Interviewer: The target is thiamine-phosphate synthase from a Clostridia bacterium: MKHSLYFIVSSDFMRNKPLSQVVKEAVAGGVDMIQLREKCLPARRVYELAVELKEALKCSASRLLINDRVDIALAVGADGVHLAQDGLPVGTVRRMVGHAMLIGVSTHSLEEVLQAEDEGADYVLFSPIFPTTCKPGAEPKGVKSLEEIYRKVNIPVIPLGGINKNTLPEITRCGVTNAAVMSALLTAEDPKQAAAELKAILTEEDT

The starting binder is a nanobody: DVQLQASGGGSVQAGGSLRLSCVASQNVEDFLSVGWYRQVPGSQRERVALIVFSLISYAGSVEGRFTISRDNAKNSIYLQMNNLKPEDSAVYYCRARDEGIYWGQGTQVTVSS

Here is the predicted structure of the unmutated complex.
Amino acid sequence: MKHSLYFIVSSDFMRNKPLSQVVKEAVAGGVDMIQLREKCLPARRVYELAVELKEALKCSASRLLINDRVDIALAVGADGVHLAQDGLPVGTVRRMVGHAMLIGVSTHSLEEVLQAEDEGADYVLFSPIFPTTCKPGAEPKGVKSLEEIYRKVNIPVIPLGGINKNTLPEITRCGVTNAAVMSALLTAEDPKQAAAELKAILTEEDT
Amino acid sequence: DVQLQASGGGSVQAGGSLRLSCVASQNVEDFLSVGWYRQVPGSQRERVALIVFSLISYAGSVEGRFTISRDNAKNSIYLQMNNLKPEDSAVYYCRARDEGIYWGQGTQVTVSS
């Protein structure tokens, strides 16, 4: 059974460590996918960071995705691009990037998930599952909603929002084999160890 | 230039099992995605199981009964089908994607009640 740990990164949370170092440590702990999410930096800065991350991942099997910036994803040869609901349409991005690049979409309802699938997305993030400060005013969807969506669509659904070592077991109990995290790894004192703990929970067999 | 060879279809009674195999002409971990599709005459091909990088997805109608896997040493993609139902009768196709999209030939699965 494949089990994926998806790590969303932003320099907004960095204090004393380069983002590339955090990412390398997290990958050594078992992170499979990295999304670079920068909403407040100039394009030059986002590009430079994407280059740094691409180089940091060079000898690993981990995949790099760029949030929103299709141009930067193409320029650095990223493995994929990730789109918000107010981003470019999936079909438009597919024509720009072709079949060799993944397209993921952020979703917050069954309707949005079904639309992303219909438009040809390769995967979706579904959020928020648990309470989180990252999306003010949003009600948590809960694991029951996640389970219903997971069974209704034929593309991968990756839960996000309030996921950490304490909440992840509720997700795996439903048979969901993937999870996305942001602050659980970005704020960890030891990103490698934190990632390994999450990966171990994902890879436990359901008894 | 990419070749996929599907096999393992056959006839089985309801409740039975089959294992489909798809041998690729290259290492299967080099593909962005691999999967199994099925088609009933008069219908479009439908997605049954998909691996995208390390992400796995199943059609709701086969969840818990079918398992997709790959064996990179054998350049192979598998579909283990358990607790088969008459509704699972179809021609099954394997599919791989990198910069192109590649299909194997079909293998017939027939489930009798």

Where do they meet?

Designer: Numbering each chain sequentially, the binder's CDR2 loop lies against target strands carrying Met33, Leu102, Tyr123 and Ile158, and against neighbouring loops. CDR1 and CDR3 meet the target loop around His99 and Ala100. These structures and all the binding effects, however believable, are computed rather than measured.

Interviewer: Should I prioritize swapping the binder's arginine 97 to threonine?

Designer: No, predicted binding falls sharply. In CDR3, Arg97 forms a salt bridge with target Asp122, rests against His99 and hydrogen-bonds to its backbone. Short, neutral threonine probably cannot replace that, and no reliable pose emerges. The starting design remains our reference.

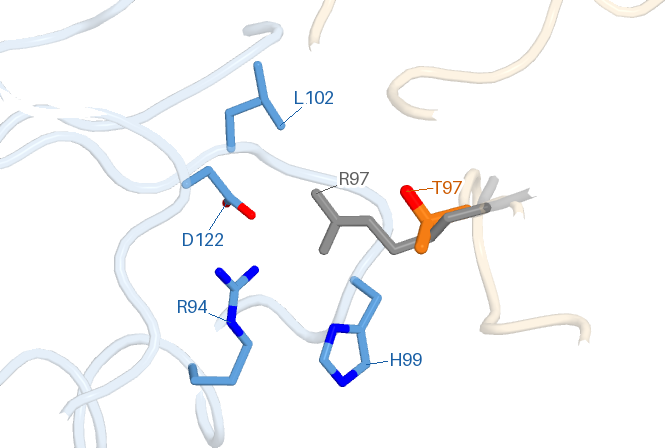
Arginine 97 (gray) to threonine (orange), with target Arg94, His99, Leu102 and Asp122 in blue. Throughout, dashed lines are the polar contacts of just the one model drawn; the text follows the consensus of the predictions, so the two can differ.

Interviewer: With phenylalanine 53 to isoleucine, does the binder hold on differently?

Designer: Yes, it is predicted to lose much of its hold. This CDR2 ring contacts target Met33, Arg63, Asp79 and Leu102. The variant has no convincing placement, suggesting that hydrophobicity alone is insufficient.

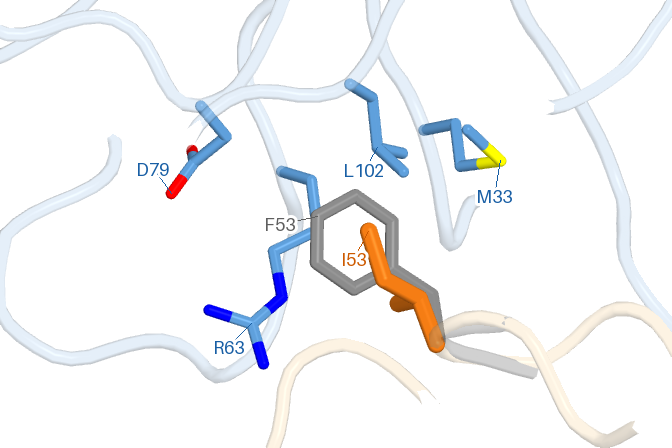
Phenylalanine 53 to isoleucine, overlaid on the earlier pose beside target Met33, Arg63, Asp79 and Leu102.

Interviewer: Is phenylalanine 53 to aspartate worth it?

Designer: Probably not; a large drop is predicted, with no dependable pose. Aspartate removes the ring and would put negative charge near target Asp79, likely outweighing any attraction to Arg63.

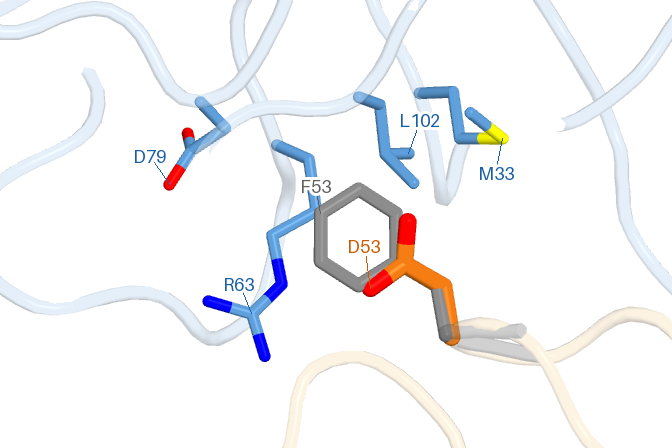
Phenylalanine 53 to aspartate, overlaid on the earlier pose near target Arg63 and Asp79.

Interviewer: Take leucine 55 to threonine with isoleucine 101 to serine. Stronger or weaker?

Designer: Much weaker in the prediction, with no settled pose. Binder Leu55 nestles among target Met33, Tyr123, Pro156, Ile158 and Asn178, while binder Ile101 touches target His99. Both swaps shed hydrophobic surface, and either could be responsible.

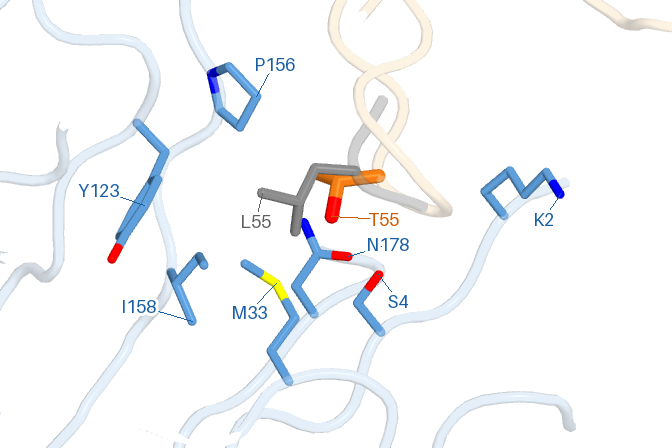
Leucine 55 to threonine, overlaid on the earlier pose among target Met33, Tyr123, Pro156 and Ile158.

Interviewer: Does phenylalanine 53 to tyrosine, with isoleucine 56 to tyrosine, improve binding?

Designer: Yes, predicted binding improves, and this becomes the reference. Tyr53 keeps a ring against target Arg63, Asp79 and Leu102, losing Met33 but adding a hydrogen bond to Asp79. Binder position 56 moves from target Met1 to Lys2. This step cannot divide the credit.

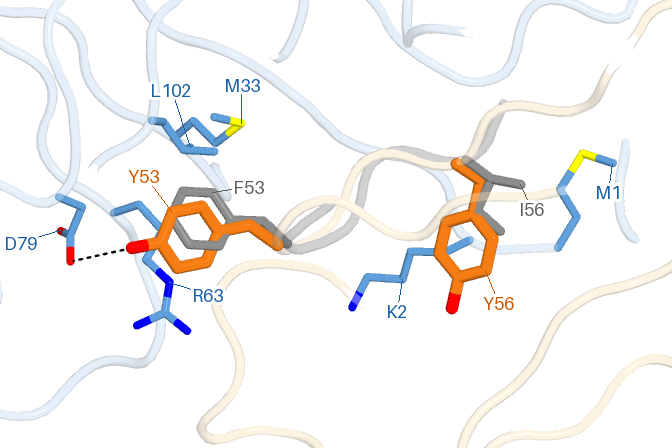
Phenylalanine 53 and isoleucine 56 to tyrosine, with target Met1, Lys2, Arg63 and Asp79.

Interviewer: Should I prioritize leucine 55 to phenylalanine?

Designer: No, computed binding drops steeply, and the pose is uncertain. Leucine fits among target Met33, Tyr123, Pro156 and Ile158. Phenylalanine is also hydrophobic, but its rigid ring may be too bulky.

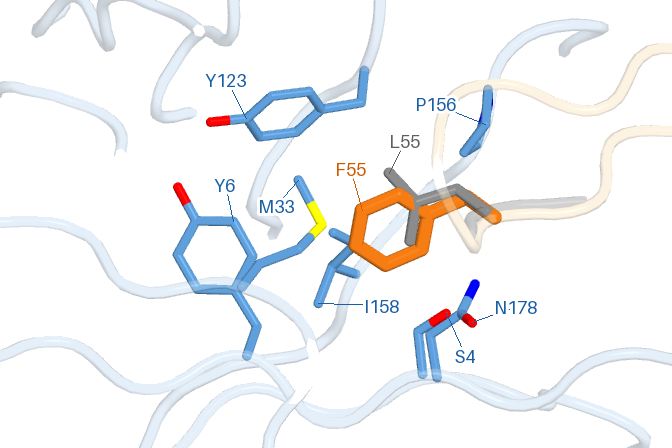
Leucine 55 to phenylalanine, overlaid on the earlier pose among target Met33, Tyr123, Pro156 and Ile158.

Interviewer: Does tyrosine 53 to tryptophan, with tyrosine 56 to asparagine, change the hold?

Designer: Yes, the modelled hold is far weaker, without a trustworthy pose. Tryptophan may crowd target Arg63 and Leu102 or forfeit the Asp79 bond, while asparagine offers target Lys2 less surface. Their effects cannot be separated.

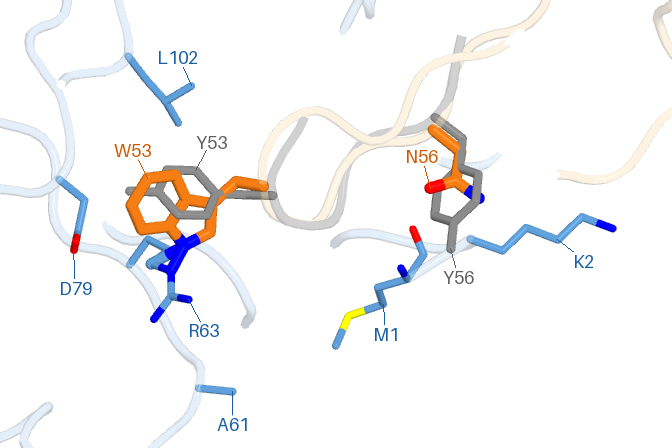
Tyrosine 53 to tryptophan and tyrosine 56 to asparagine, with target Lys2, Arg63, Asp79 and Leu102.

Interviewer: I'm thinking about tyrosine 53 to glutamate. Worth it?

Designer: Probably not; binding is expected to fall heavily, and no clear pose appears. Where tyrosine hydrogen-bonds to target Asp79, glutamate would likely repel it. Like isoleucine and aspartate, it also lacks a flat ring.

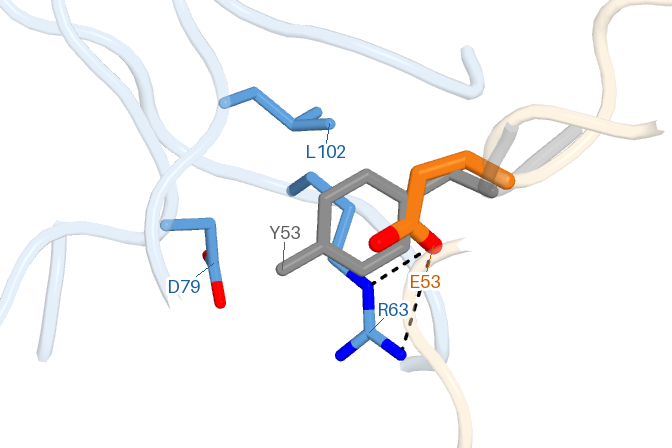
Tyrosine 53 to glutamate, with target Arg63, Asp79 and Leu102.

Interviewer: Is valine 52 to asparagine, with serine 54 to aspartate, stronger or weaker than the reference?

Designer: Far weaker, as computed, with no reliable placement. Binder Val52 touches target Leu102 and Pro156; binder Ser54 touches target Lys2 and hydrogen-bonds to Ser4. Asparagine may be too polar for its neighbours, aspartate may disrupt those bonds, or both.

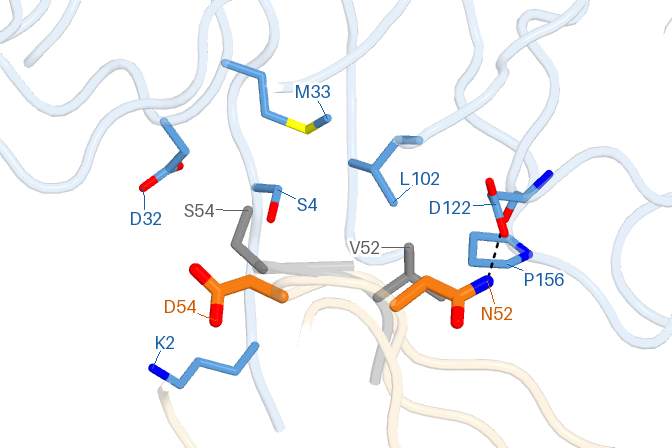
Valine 52 to asparagine and serine 54 to aspartate, with target Lys2, Ser4, Leu102 and Pro156.

Interviewer: Does serine 57 to alanine improve binding?

Designer: Yes, the predicted gain is large, and alanine joins the reference. Serine's hydrogen bonds to the target backbone at Asn154 and Ile155 disappear, but packing against Ile155 and Pro156 remains. The binder's framework Arg47 also gains a backbone hydrogen bond to target Asn154. A methyl group may suit this nonpolar contact because burying it costs less than burying a hydroxyl.

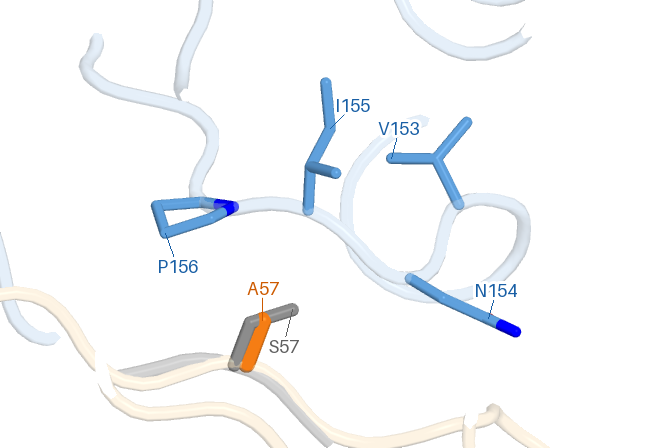
Serine 57 to alanine, with target Val153, Asn154, Ile155 and Pro156.

Interviewer: Should I prioritize leucine 32 to valine, in CDR1?

Designer: Yes, predicted binding rises, so this swap is carried forward. Valine keeps target Ala100 and Leu102 but leaves Met101. Binder Val52 and Tyr53 gain contact with target Leu102, and binder Tyr56 gains a hydrogen bond to target Met1's backbone. Tyr53 gives up contacts it has in the previous reference with target Asp32, Met33 and Ala61. The smaller side chain may let CDR2 settle differently.

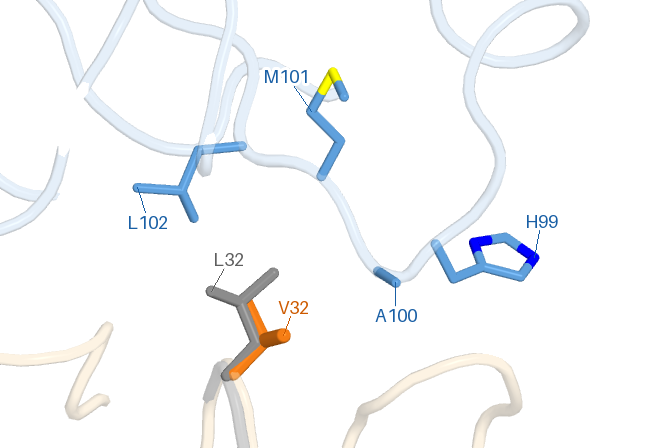
Leucine 32 to valine, with target His99, Ala100, Met101 and Leu102.

Interviewer: Does the hold change with tyrosine 56 to valine?

Designer: Yes, the predicted hold weakens greatly. Valine still touches target Lys2 but loses both the packing and the hydrogen bond with Met1. Tyrosine's reach toward the target's N-terminus seems to matter.

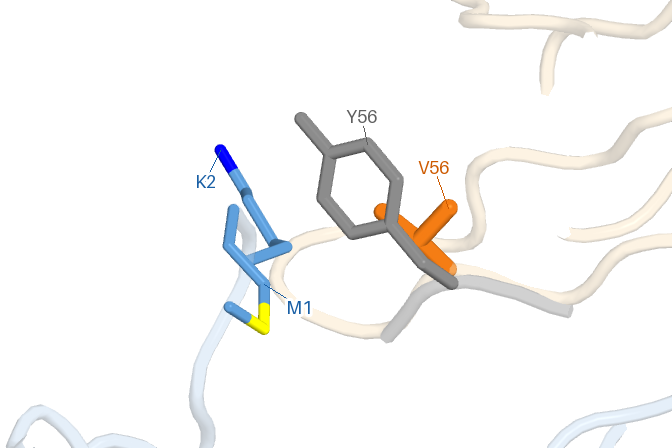
Tyrosine 56 to valine, with target Met1 and Lys2.

Interviewer: Is leucine 55 to isoleucine, with tyrosine 58 to glutamine, worthwhile?

Designer: Probably not; a large loss is predicted. Ile55 retains target Met33, Pro156 and Ile158 but loses Tyr123. Binder position 58 only grazes target Val153 and Asn154 either way, while binder Arg47 trades its bond to Asn154's backbone for another to that residue. This step isolates neither swap.

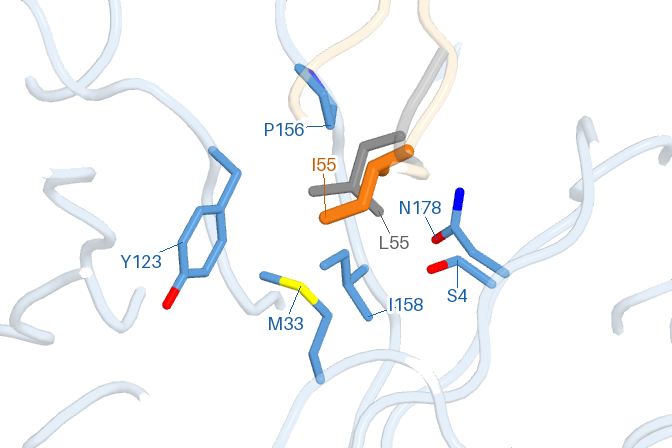
Leucine 55 to isoleucine, with target Met33, Tyr123, Pro156 and Ile158.

Interviewer: Does arginine 97 to asparagine make a stronger binder or a weaker one?

Designer: A weaker one, by prediction. Asparagine keeps the hydrogen bond to target His99's backbone but loses the packing there and the Asp122 salt bridge. Binder Tyr56 also lets go of target Met1. Arginine's length and charge appear useful despite the like charge of target Arg94 nearby.

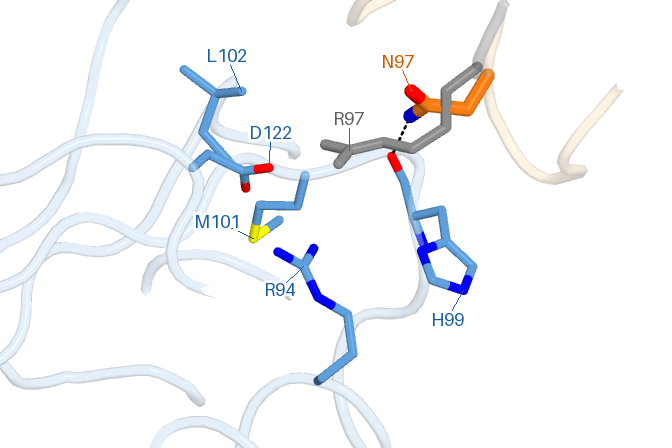
Arginine 97 to asparagine, with target Arg94, His99 and Asp122.

Interviewer: Does leucine 55 to histidine improve binding?

Designer: No, modelled binding is much worse, and the pose is unresolved. A polar ring probably suits the largely hydrophobic hollow of target Met33, Tyr123, Pro156 and Ile158 poorly, in both shape and chemistry.

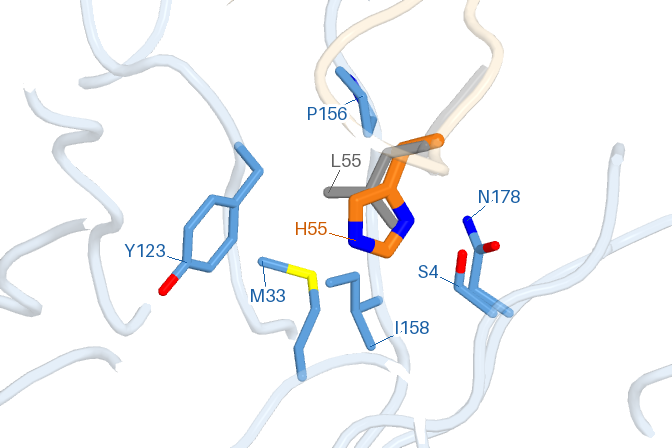
Leucine 55 to histidine, overlaid on the earlier pose among target Met33, Tyr123, Pro156 and Ile158.

Interviewer: Should I prioritize tyrosine 58 to glutamine alone?

Designer: No, predicted binding falls sharply. Tyrosine merely brushes target Val153 and Asn154, and glutamine brushes Pro156, so direct contacts don't explain it. The binder shifts, however: its Arg47 loses the bond to target Asn154's backbone, and its Tyr53 leaves target Arg63 and Leu102. Tyr58 may help position CDR2. This swap could also account for the earlier paired loss, leaving isoleucine at 55 an open question.

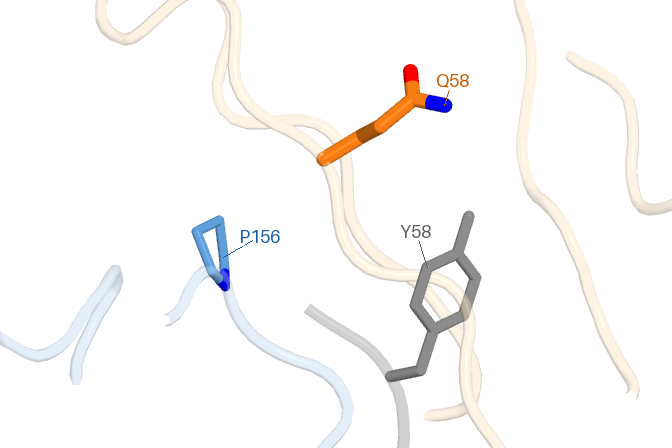
Tyrosine 58 to glutamine beside target Pro156, with the old binder overlaid on the new pose.

Interviewer: Which design is best overall?

Designer: The one carrying Val32, Tyr53, Tyr56 and Ala57. It has a confidently modelled interface and is predicted to bind far better than the start: DVQLQASGGGSVQAGGSLRLSCVASQNVEDFVSVGWYRQVPGSQRERVALIVYSLYAYAGSVEGRFTISRDNAKNSIYLQMNNLKPEDSAVYYCRARDEGIYWGQGTQVTVSS

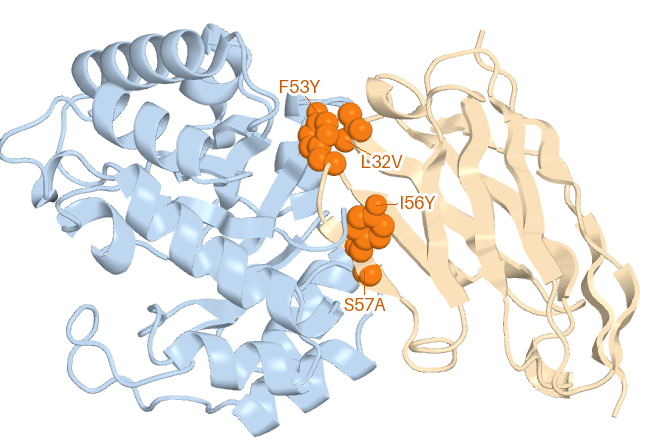
The final complex, with the target pale blue, the binder pale orange and the changed side chains as orange spheres.

Interviewer: What does this target want from a binder?

Designer: The predictions favor a closely fitted CDR2. That means leucine at 55 for the target's hydrophobic hollow, tyrosine or phenylalanine at 53 beside target Arg63 and Leu102, tyrosine at 56 reaching target Met1, and small, nonpolar alanine at 57 against target Ile155 and Pro156. They also favor keeping binder Tyr58, along with Val52 and Ser54, though those two are only tested together. Outside CDR2, they prefer compact valine at 32 and arginine at 97 to pair with target Asp122. They argue against acids or isoleucine at 53, phenylalanine or histidine at 55, and the shorter replacements tried at 56, 58 and 97.